User: The target is a bacterial four helix bundle protein.

Target sequence: MFGVKSERELARFMGIAGGSATEVEYQLLLACDLNYIQDETYRELNQQVNEVKRMLNSFIQKLTANG

Starting binder: DIEEEFKEAAETIIKKVREAQKNGGSLAEVIREALKALVKILKKSGDDSTLHAAYIATQFVSLLAELIKEELEKKKKKK

Structure prediction before any mutation:
């Protein structure tokens, strides 16, 4: 009971984090499009954002797989 | 222990991002420092403590998104 409610709540928060990371990814693209960030810098930062997204997704899968 | 350590790390990183923002740091450097911190926190997460580290990372990612949005709006106004 404790684990089910806690894991569900954490999975929901991790979903919110995934959405926020996607928002950051979009904001980086927008900043690049507006010439606030150079293409090379955008590619570097976008790679790091995607690494964060992969790690968050891995945590979400662990929360949902283990119940 | 691990939870508290991650919370303190997140707060320190958020503080550093805001200081870089105030000191005229570039938007790219602010984002780079924040992303490096997120990766470090998530990598330091152990098996059982990953849940709390992920929760703290959630708060940090959301704050980062707000900071970037604020910076983009500031640059639009100053143009």
């Amino acid at each position: 009971m404790f684990g089910v409610k806690s894991e569900r709540e954490l999975a929901r928060f991790m979903g919110i984090a995934g959405g926020s990371a996607t928002e950051v990814e979009y904001q980086l693209l927008l900043a690049c499009d507006l010439n606030y960030i150079q293409d090379e810098t955008y590619r570097e930062l976008n790679q790091q954002v995607n690494e964060v997204k992969r790690m968050l997704n891995s945590f979400i899968q662990k929360l949902t797989a283990n119940g | 222990d691990i939870e508290e350590e991650f919370k303190e790390a997140a707060e320190t990183i958020i503080k550093k991002v805001r200081e870089a923002q105030k000191n005229g740091g570039s938007l790219a450097e602010v984002i780079r420092e924040a992303l490096k911190a997120l990766v470090k926190i998530l990598k330091k997460s152990g098996d059982d403590s990953t849940l709390h580290a992920a929760y703290i990372a959630t708060q940090f990612v959301s704050l980062l998104a707000e900071l970037i949005k604020e910076e983009l709006e500031k640059k639009k106004k100053k143009k």

Every structure and outcome here is a computed prediction, not a laboratory measurement.

Binder Thr58 touches target Met14 and Ala17, Val61 touches Ser20 and Ala21, and Ile68 touches Val24 and Gln27. Would Thr58Asp, Val61Asn and Ile68Leu make predicted binding worse or better?

Reply: Far worse, with no reliable binding mode. Burying a charge and an amide against this largely nonpolar surface is probably costly.

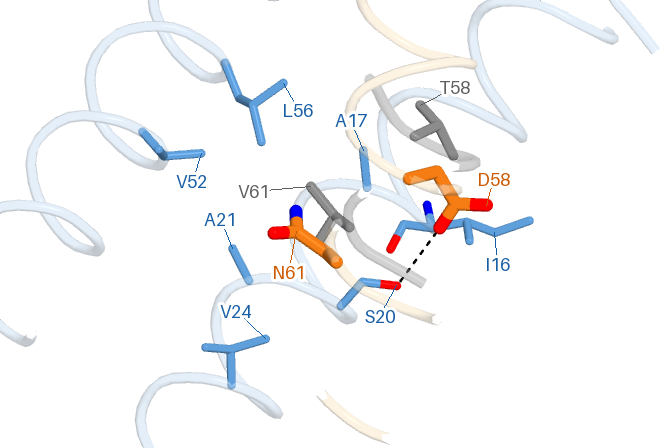
Val61Asn and Thr58Asp near target Ala17, Ser20 and Ala21, with old side chains gray, new ones orange and target residues blue. Dashes in these pictures mark polar contacts in a single prediction; the discussion ignores those that don't recur across predictions.

User: Binder Ala28 grazes target Ile37, while Ile31, Arg32 and Leu35 surround Leu45, with Arg32 also pairing with Glu44. Do Ala28Glu, Ile31Val, Arg32Gln and Leu35Val give better predicted affinity?

Reply: No, poorer, and the placement is uncertain. Shorter side chains may leave target Leu45 poorly covered, and glutamine cannot form the salt bridge.

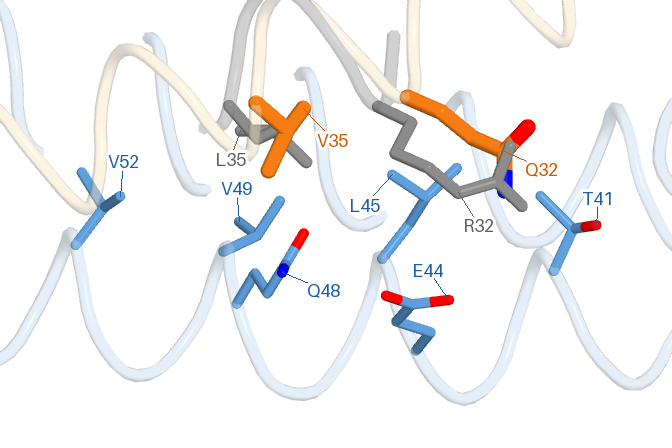
Leu35Val and Arg32Gln near target Glu44, Leu45 and Gln48.

User: Binder Leu42 meets target Val52, Met55, Leu56 and Phe59, Leu64 has no consistent contact, and Leu72 meets Gln27, Ala31 and Tyr36. Should the Leu42Met, Leu64Gly, Leu72Met variant bind worse?

Reply: Yes, it is predicted to, and no convincing complex emerges. Glycine may weaken the binder's third helix, though the methionines could also contribute.

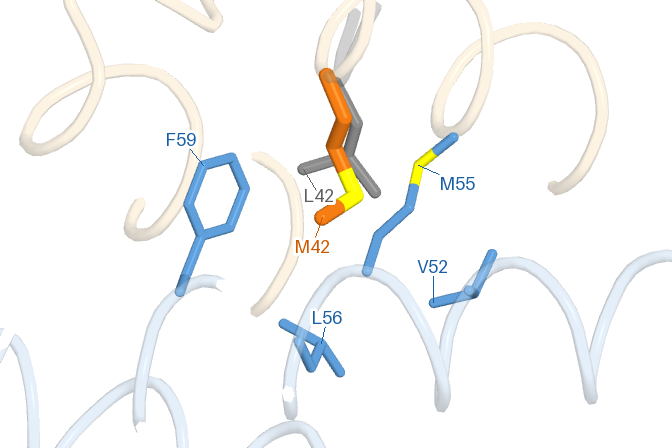
Leu42Met near target Val52, Met55, Leu56 and Phe59.

User: Binder Leu27 lacks stable target contacts, Val39 touches target Glu51 and Met55, and Leu51 touches Leu10 and Leu63. What would you anticipate from Leu27Asp, Val39Leu, Leu51Phe and Val61Tyr?

Reply: A large predicted decline, without a dependable pose. Tyrosine may be too bulky opposite target Ser20 and Ala21, and aspartate could disturb the binder's fold.

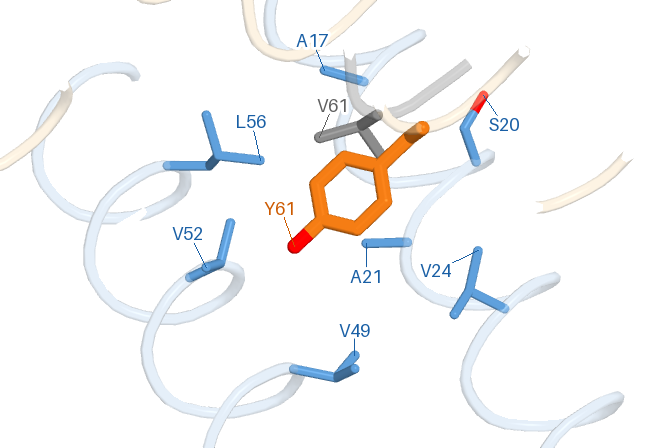
Val61Tyr near target Ala17, Ser20, Ala21 and Val24.

User: Binder Ala57, in the third helix, makes no lasting target contact. Does Ala57Ile improve binding, or is it a liability?

Reply: It improves predicted binding and joins the parent sequence. Isoleucine reaches target Phe59, probably filling nonpolar space that alanine leaves empty. Binder Leu51 and Thr58 also gain contacts, although Lys43 loses its salt bridge to target Glu51.

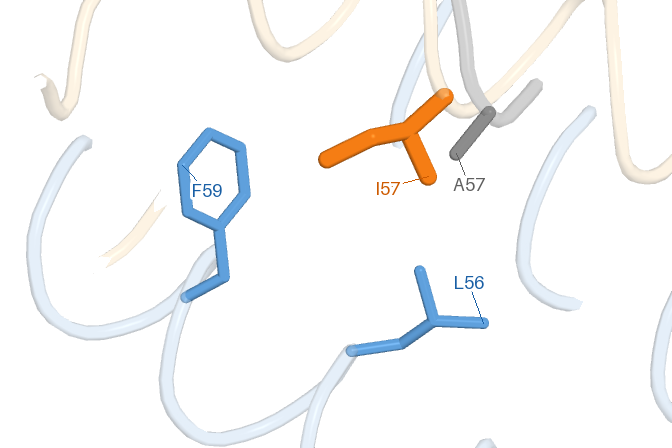
Ala57Ile near target Leu56 and Phe59.

User: Binder Val39 now rests on target Met55, Gly46 forms a backbone hydrogen bond with Lys62, and Tyr55 lies against Phe13. Does the Val39Lys, Gly46Glu, Tyr55Glu variant bind more tightly?

Reply: Yes, more tightly in the model, so all three stay. Lys39 lies along target Val52 and Met55, hydrogen-bonds to Gln48 and forms a salt bridge with Glu51. Binder Glu46 only brushes target Lys62, and Glu55 still touches Phe13. Lysine's nonpolar stem and charged tip plausibly suit this mixed patch, but its contribution is not isolated.

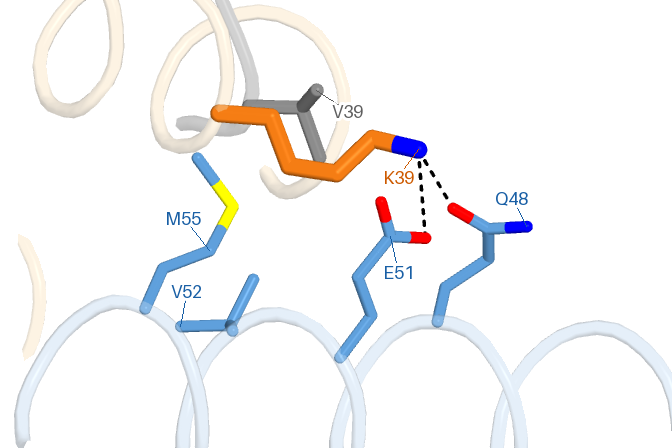
Val39Lys near target Gln48, Glu51, Val52 and Met55.

User: Binder Leu64 now sits against target Val24. Would Leu64Tyr make binding worse or better?

Reply: Far worse, by prediction. Tyrosine holds no stable target contact, and new backbone hydrogen bonds from binder Lys75 and Lys76 to target Tyr36 do not compensate. The ring probably fits poorly where leucine sits.

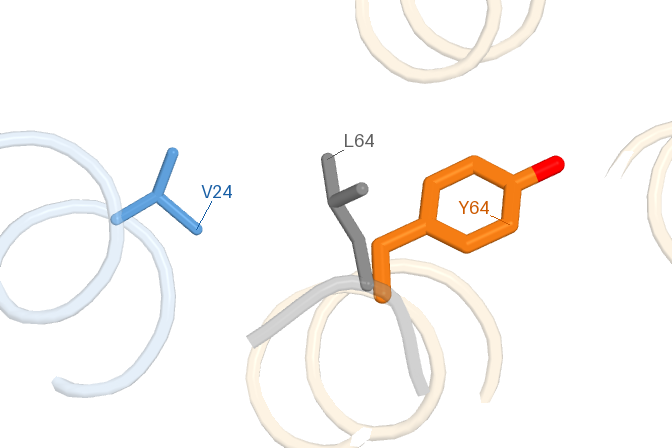
Leu64Tyr near target Val24.

User: Binder Thr58 hydrogen-bonds to target Phe13's backbone and touches Ile16 and Ala17. Binder Thr50 skims target Leu63, Lys69 skims Glu23, and Lys76 skims Tyr36. Do Thr50Pro, Thr58Ala, Lys69Arg and Lys76Met give better affinity?

Reply: Yes, better predicted affinity, and all are carried forward. Pro50 meets target Leu63, Met76 meets Leu34, and Ala58 keeps Phe13 and Ile16, while Arg69 remains peripheral. Binder Ala54 gains target Phe13 and Met14. Added nonpolar packing and a closer fit may outweigh the hydrogen bonds lost at binder positions 39 and 58.

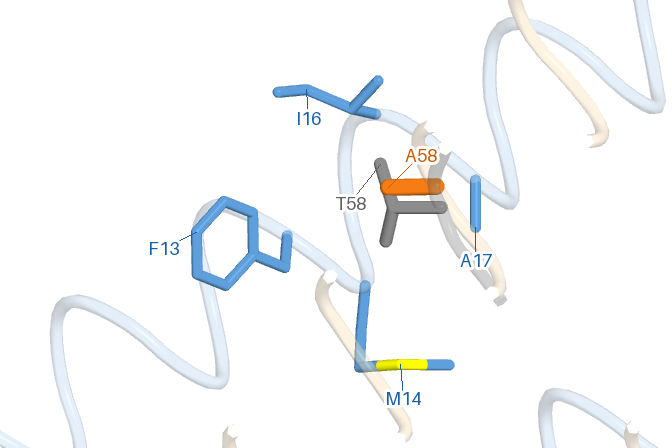
Thr58Ala near target Phe13, Met14, Ile16 and Ala17.

User: Binder Ala28 hardly reaches the target, Glu55 touches target Phe13, and Val61 faces Ser20 and Ala21. Should Ala28Met, Glu55Ile and Val61Leu bind worse than the parent sequence?

Reply: No, about the same is predicted, so the parent stays. Met28 reaches target Ile37, Thr41 and Leu45, Ile55 keeps Phe13, and Leu61 meets Ala17 and Ala21. Binder Leu51 and Ala54 lose target Phe13, perhaps offsetting the gains.

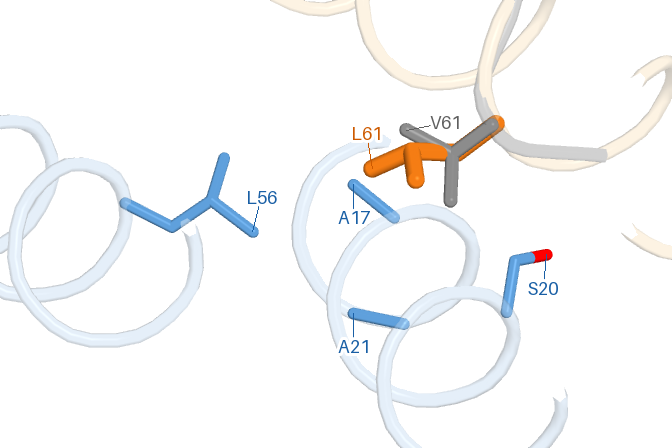
Val61Leu near target Ala17, Ser20 and Ala21.

User: Binder Leu42 touches target Met55 and Leu56, Glu46 now pairs with Lys62, and Ala65 touches Glu23 and hydrogen-bonds through backbone to Gln27. What would you anticipate from Leu42Asp, Glu46Gln, Val61Arg and Ala65Leu?

Reply: A steep predicted decline, with no trustworthy pose. Aspartate and arginine likely bury charges at nonpolar sites, and leucine may crowd a close approach between helices.

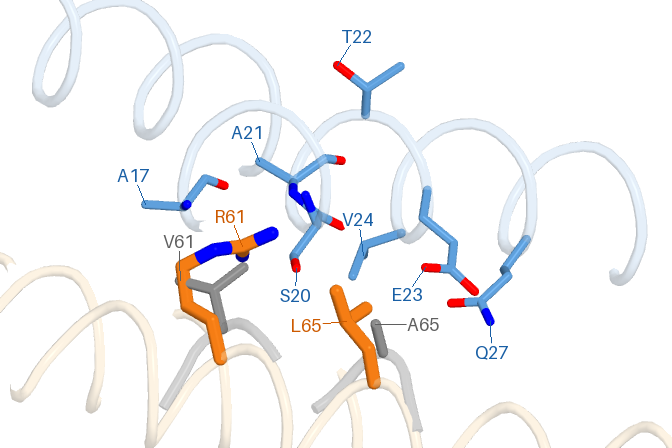
Val61Arg and Ala65Leu, laid onto the parent's pose, near target Ser20, Ala21, Glu23 and Gln27.

User: Binder Ala28 lies just off target Ile37, and Met76 touches Leu34. Are Ala28Phe and Met76Trp an improvement or a liability?

Reply: A predicted liability. Phe28 reaches target Ala31, Tyr36, Ile37 and Leu45, and Trp76 keeps Leu34. The contacts do not explain the decline.

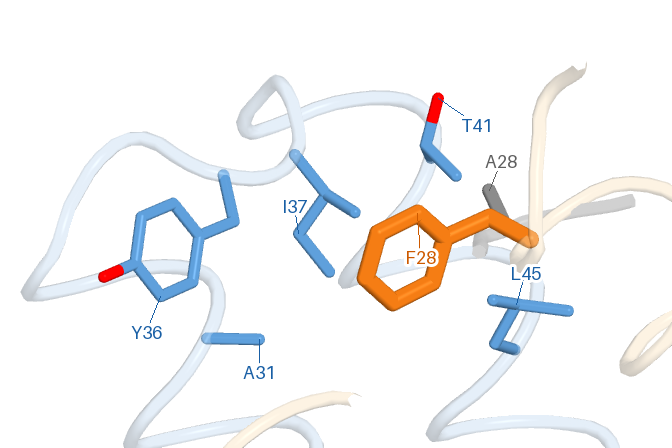
Ala28Phe near target Ala31, Tyr36, Ile37 and Leu45.

User: Binder Ile31 touches target Leu28 and Leu45, Leu51 touches Glu9, Leu10 and Phe13, and Lys75 touches Tyr36. Does the Ile31Val, Leu51Asn, Lys75Arg variant bind more tightly?

Reply: No, about as tightly in the model, and it is set aside. Val31 keeps both leucines, Asn51 hydrogen-bonds to target Ser6's backbone, and Arg75 adds a backbone hydrogen bond with Tyr36. These bonds may balance the packing lost with binder Leu51.

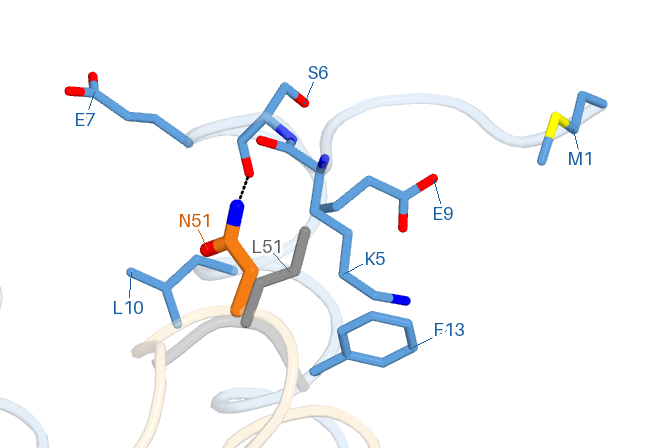
Leu51Asn near target Ser6, Glu9, Leu10 and Phe13.

User: Binder Ala54 and Ala58 nestle against target Phe13, and Leu72 against Gln27, Ala31 and Tyr36. Would Ala54Glu, Ala58Val and Leu72Glu make binding worse or better?

Reply: Far worse in the prediction, which finds no convincing arrangement. The glutamates probably bury unpaired charges, and valine may crowd the fit.

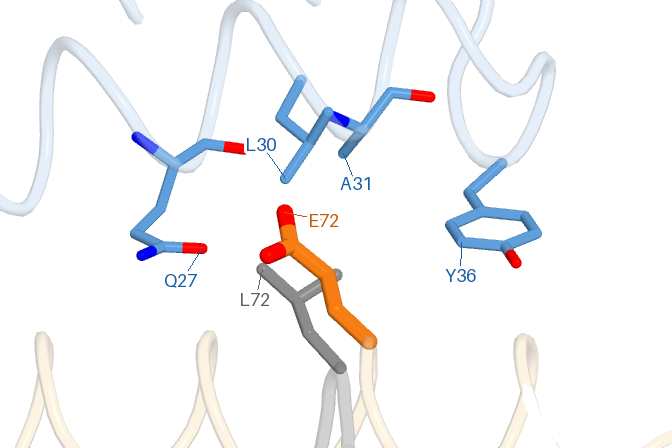
Leu72Glu near target Gln27, Leu30, Ala31 and Tyr36.

User: Binder Leu42 contacts target Met55 and Leu56, and the terminal Lys79 contacts Tyr36. Do Leu42Ile and Lys79Gln give better affinity?

Reply: Yes, better predicted affinity, and both enter the parent sequence. Ile42 keeps the same partners, while Gln79 has no stable contact. Binder Lys39 regains target Met55 and its hydrogen bond to Gln48, so isoleucine's shape may help seat the second helix.

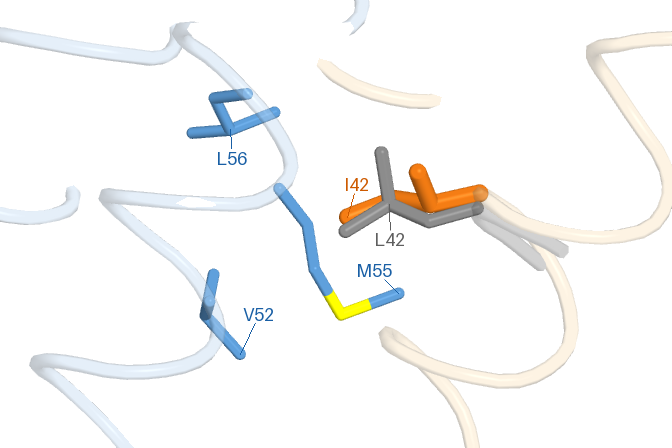
Leu42Ile near target Val52, Met55 and Leu56.

User: Binder Arg32 pairs with target Glu44 and Lys39 with Glu51, while Ile57 and Arg69 now only graze the target. Should the Arg32Leu, Lys39Pro, Ile57Met, Arg69Lys variant bind worse?

Reply: Yes, far worse is predicted. Leu32 touches target Glu44, Leu45 and Gln48, Pro39 keeps only Met55, Met57 reaches Leu56 and Phe59, and Lys69 stays marginal. Both salt bridges disappear, and proline likely distorts the binder's second helix.

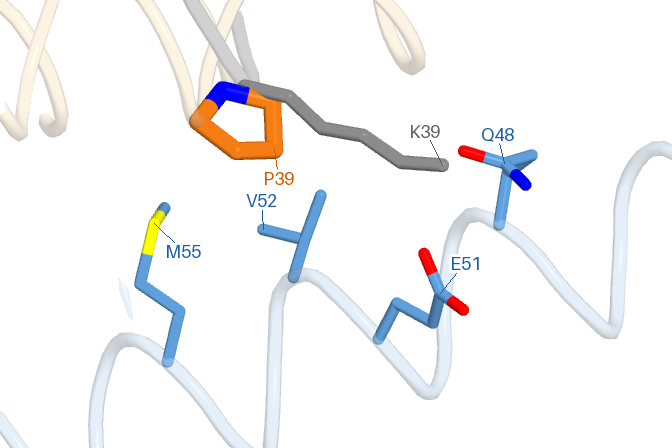
Lys39Pro near target Gln48, Glu51, Val52 and Met55.

User: Binder Ile31 covers target Leu28 and Leu45, Lys39 bonds to Gln48 and Glu51, Ile68 covers Val24 and Gln27, and Lys75 touches Tyr36. What would you anticipate from Ile31Thr, Lys39Met, Ile68Val and Lys75Ala?

Reply: A large predicted decline. Thr31 and Ala75 keep their partners, but Val68 loses target Val24. Met39 preserves lysine's packing without its hydrogen bond or salt bridge, suggesting that the charged tip matters, though the other mutations may share the blame.

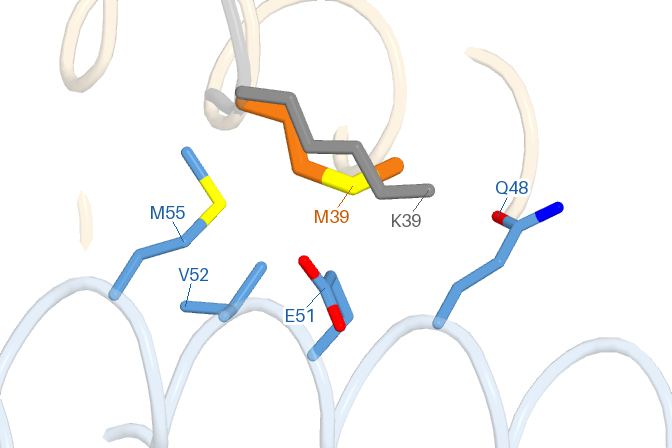
Lys39Met near target Gln48, Glu51, Val52 and Met55.

User: Which design is best overall, and what does this target want?

Reply: The parent sequence that includes Leu42Ile and Lys79Gln, predicted to bind far better than the starting binder: DIEEEFKEAAETIIKKVREAQKNGGSLAEVIREALKALKKIIKKSEDDSPLHAAEIIAQFVSLLAELIREELEKKMKKQ

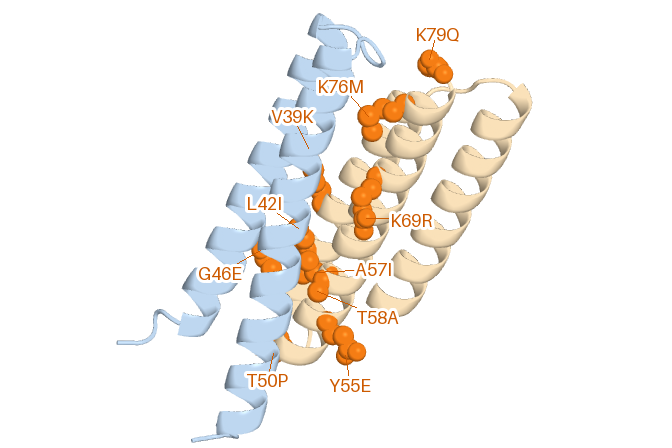
The final complex, with the target pale blue, the binder pale orange and side chains that differ from the start as orange spheres.

The predictions favor an aliphatic interface along the binder's second and third helices. Ile31, Leu35, Leu38 and Ile42 cover the target from Leu45 to Leu56, while Val61, Leu64, Ile68 and Leu72 run from target Ser20 to Tyr36. Isoleucine is preferred to alanine at binder position 57, and small alanines at 54 and 58 suit target Phe13. Complementary charges belong alongside: binder Arg32 with target Glu44, Lys39 with Glu51, and Glu46 with Lys62.

They disfavor tyrosine at binder position 64 and, less certainly because those mutations come in groups, charges at 42, 54, 58, 61 or 72, an aromatic ring at 61, and glycine or proline in mid-helix.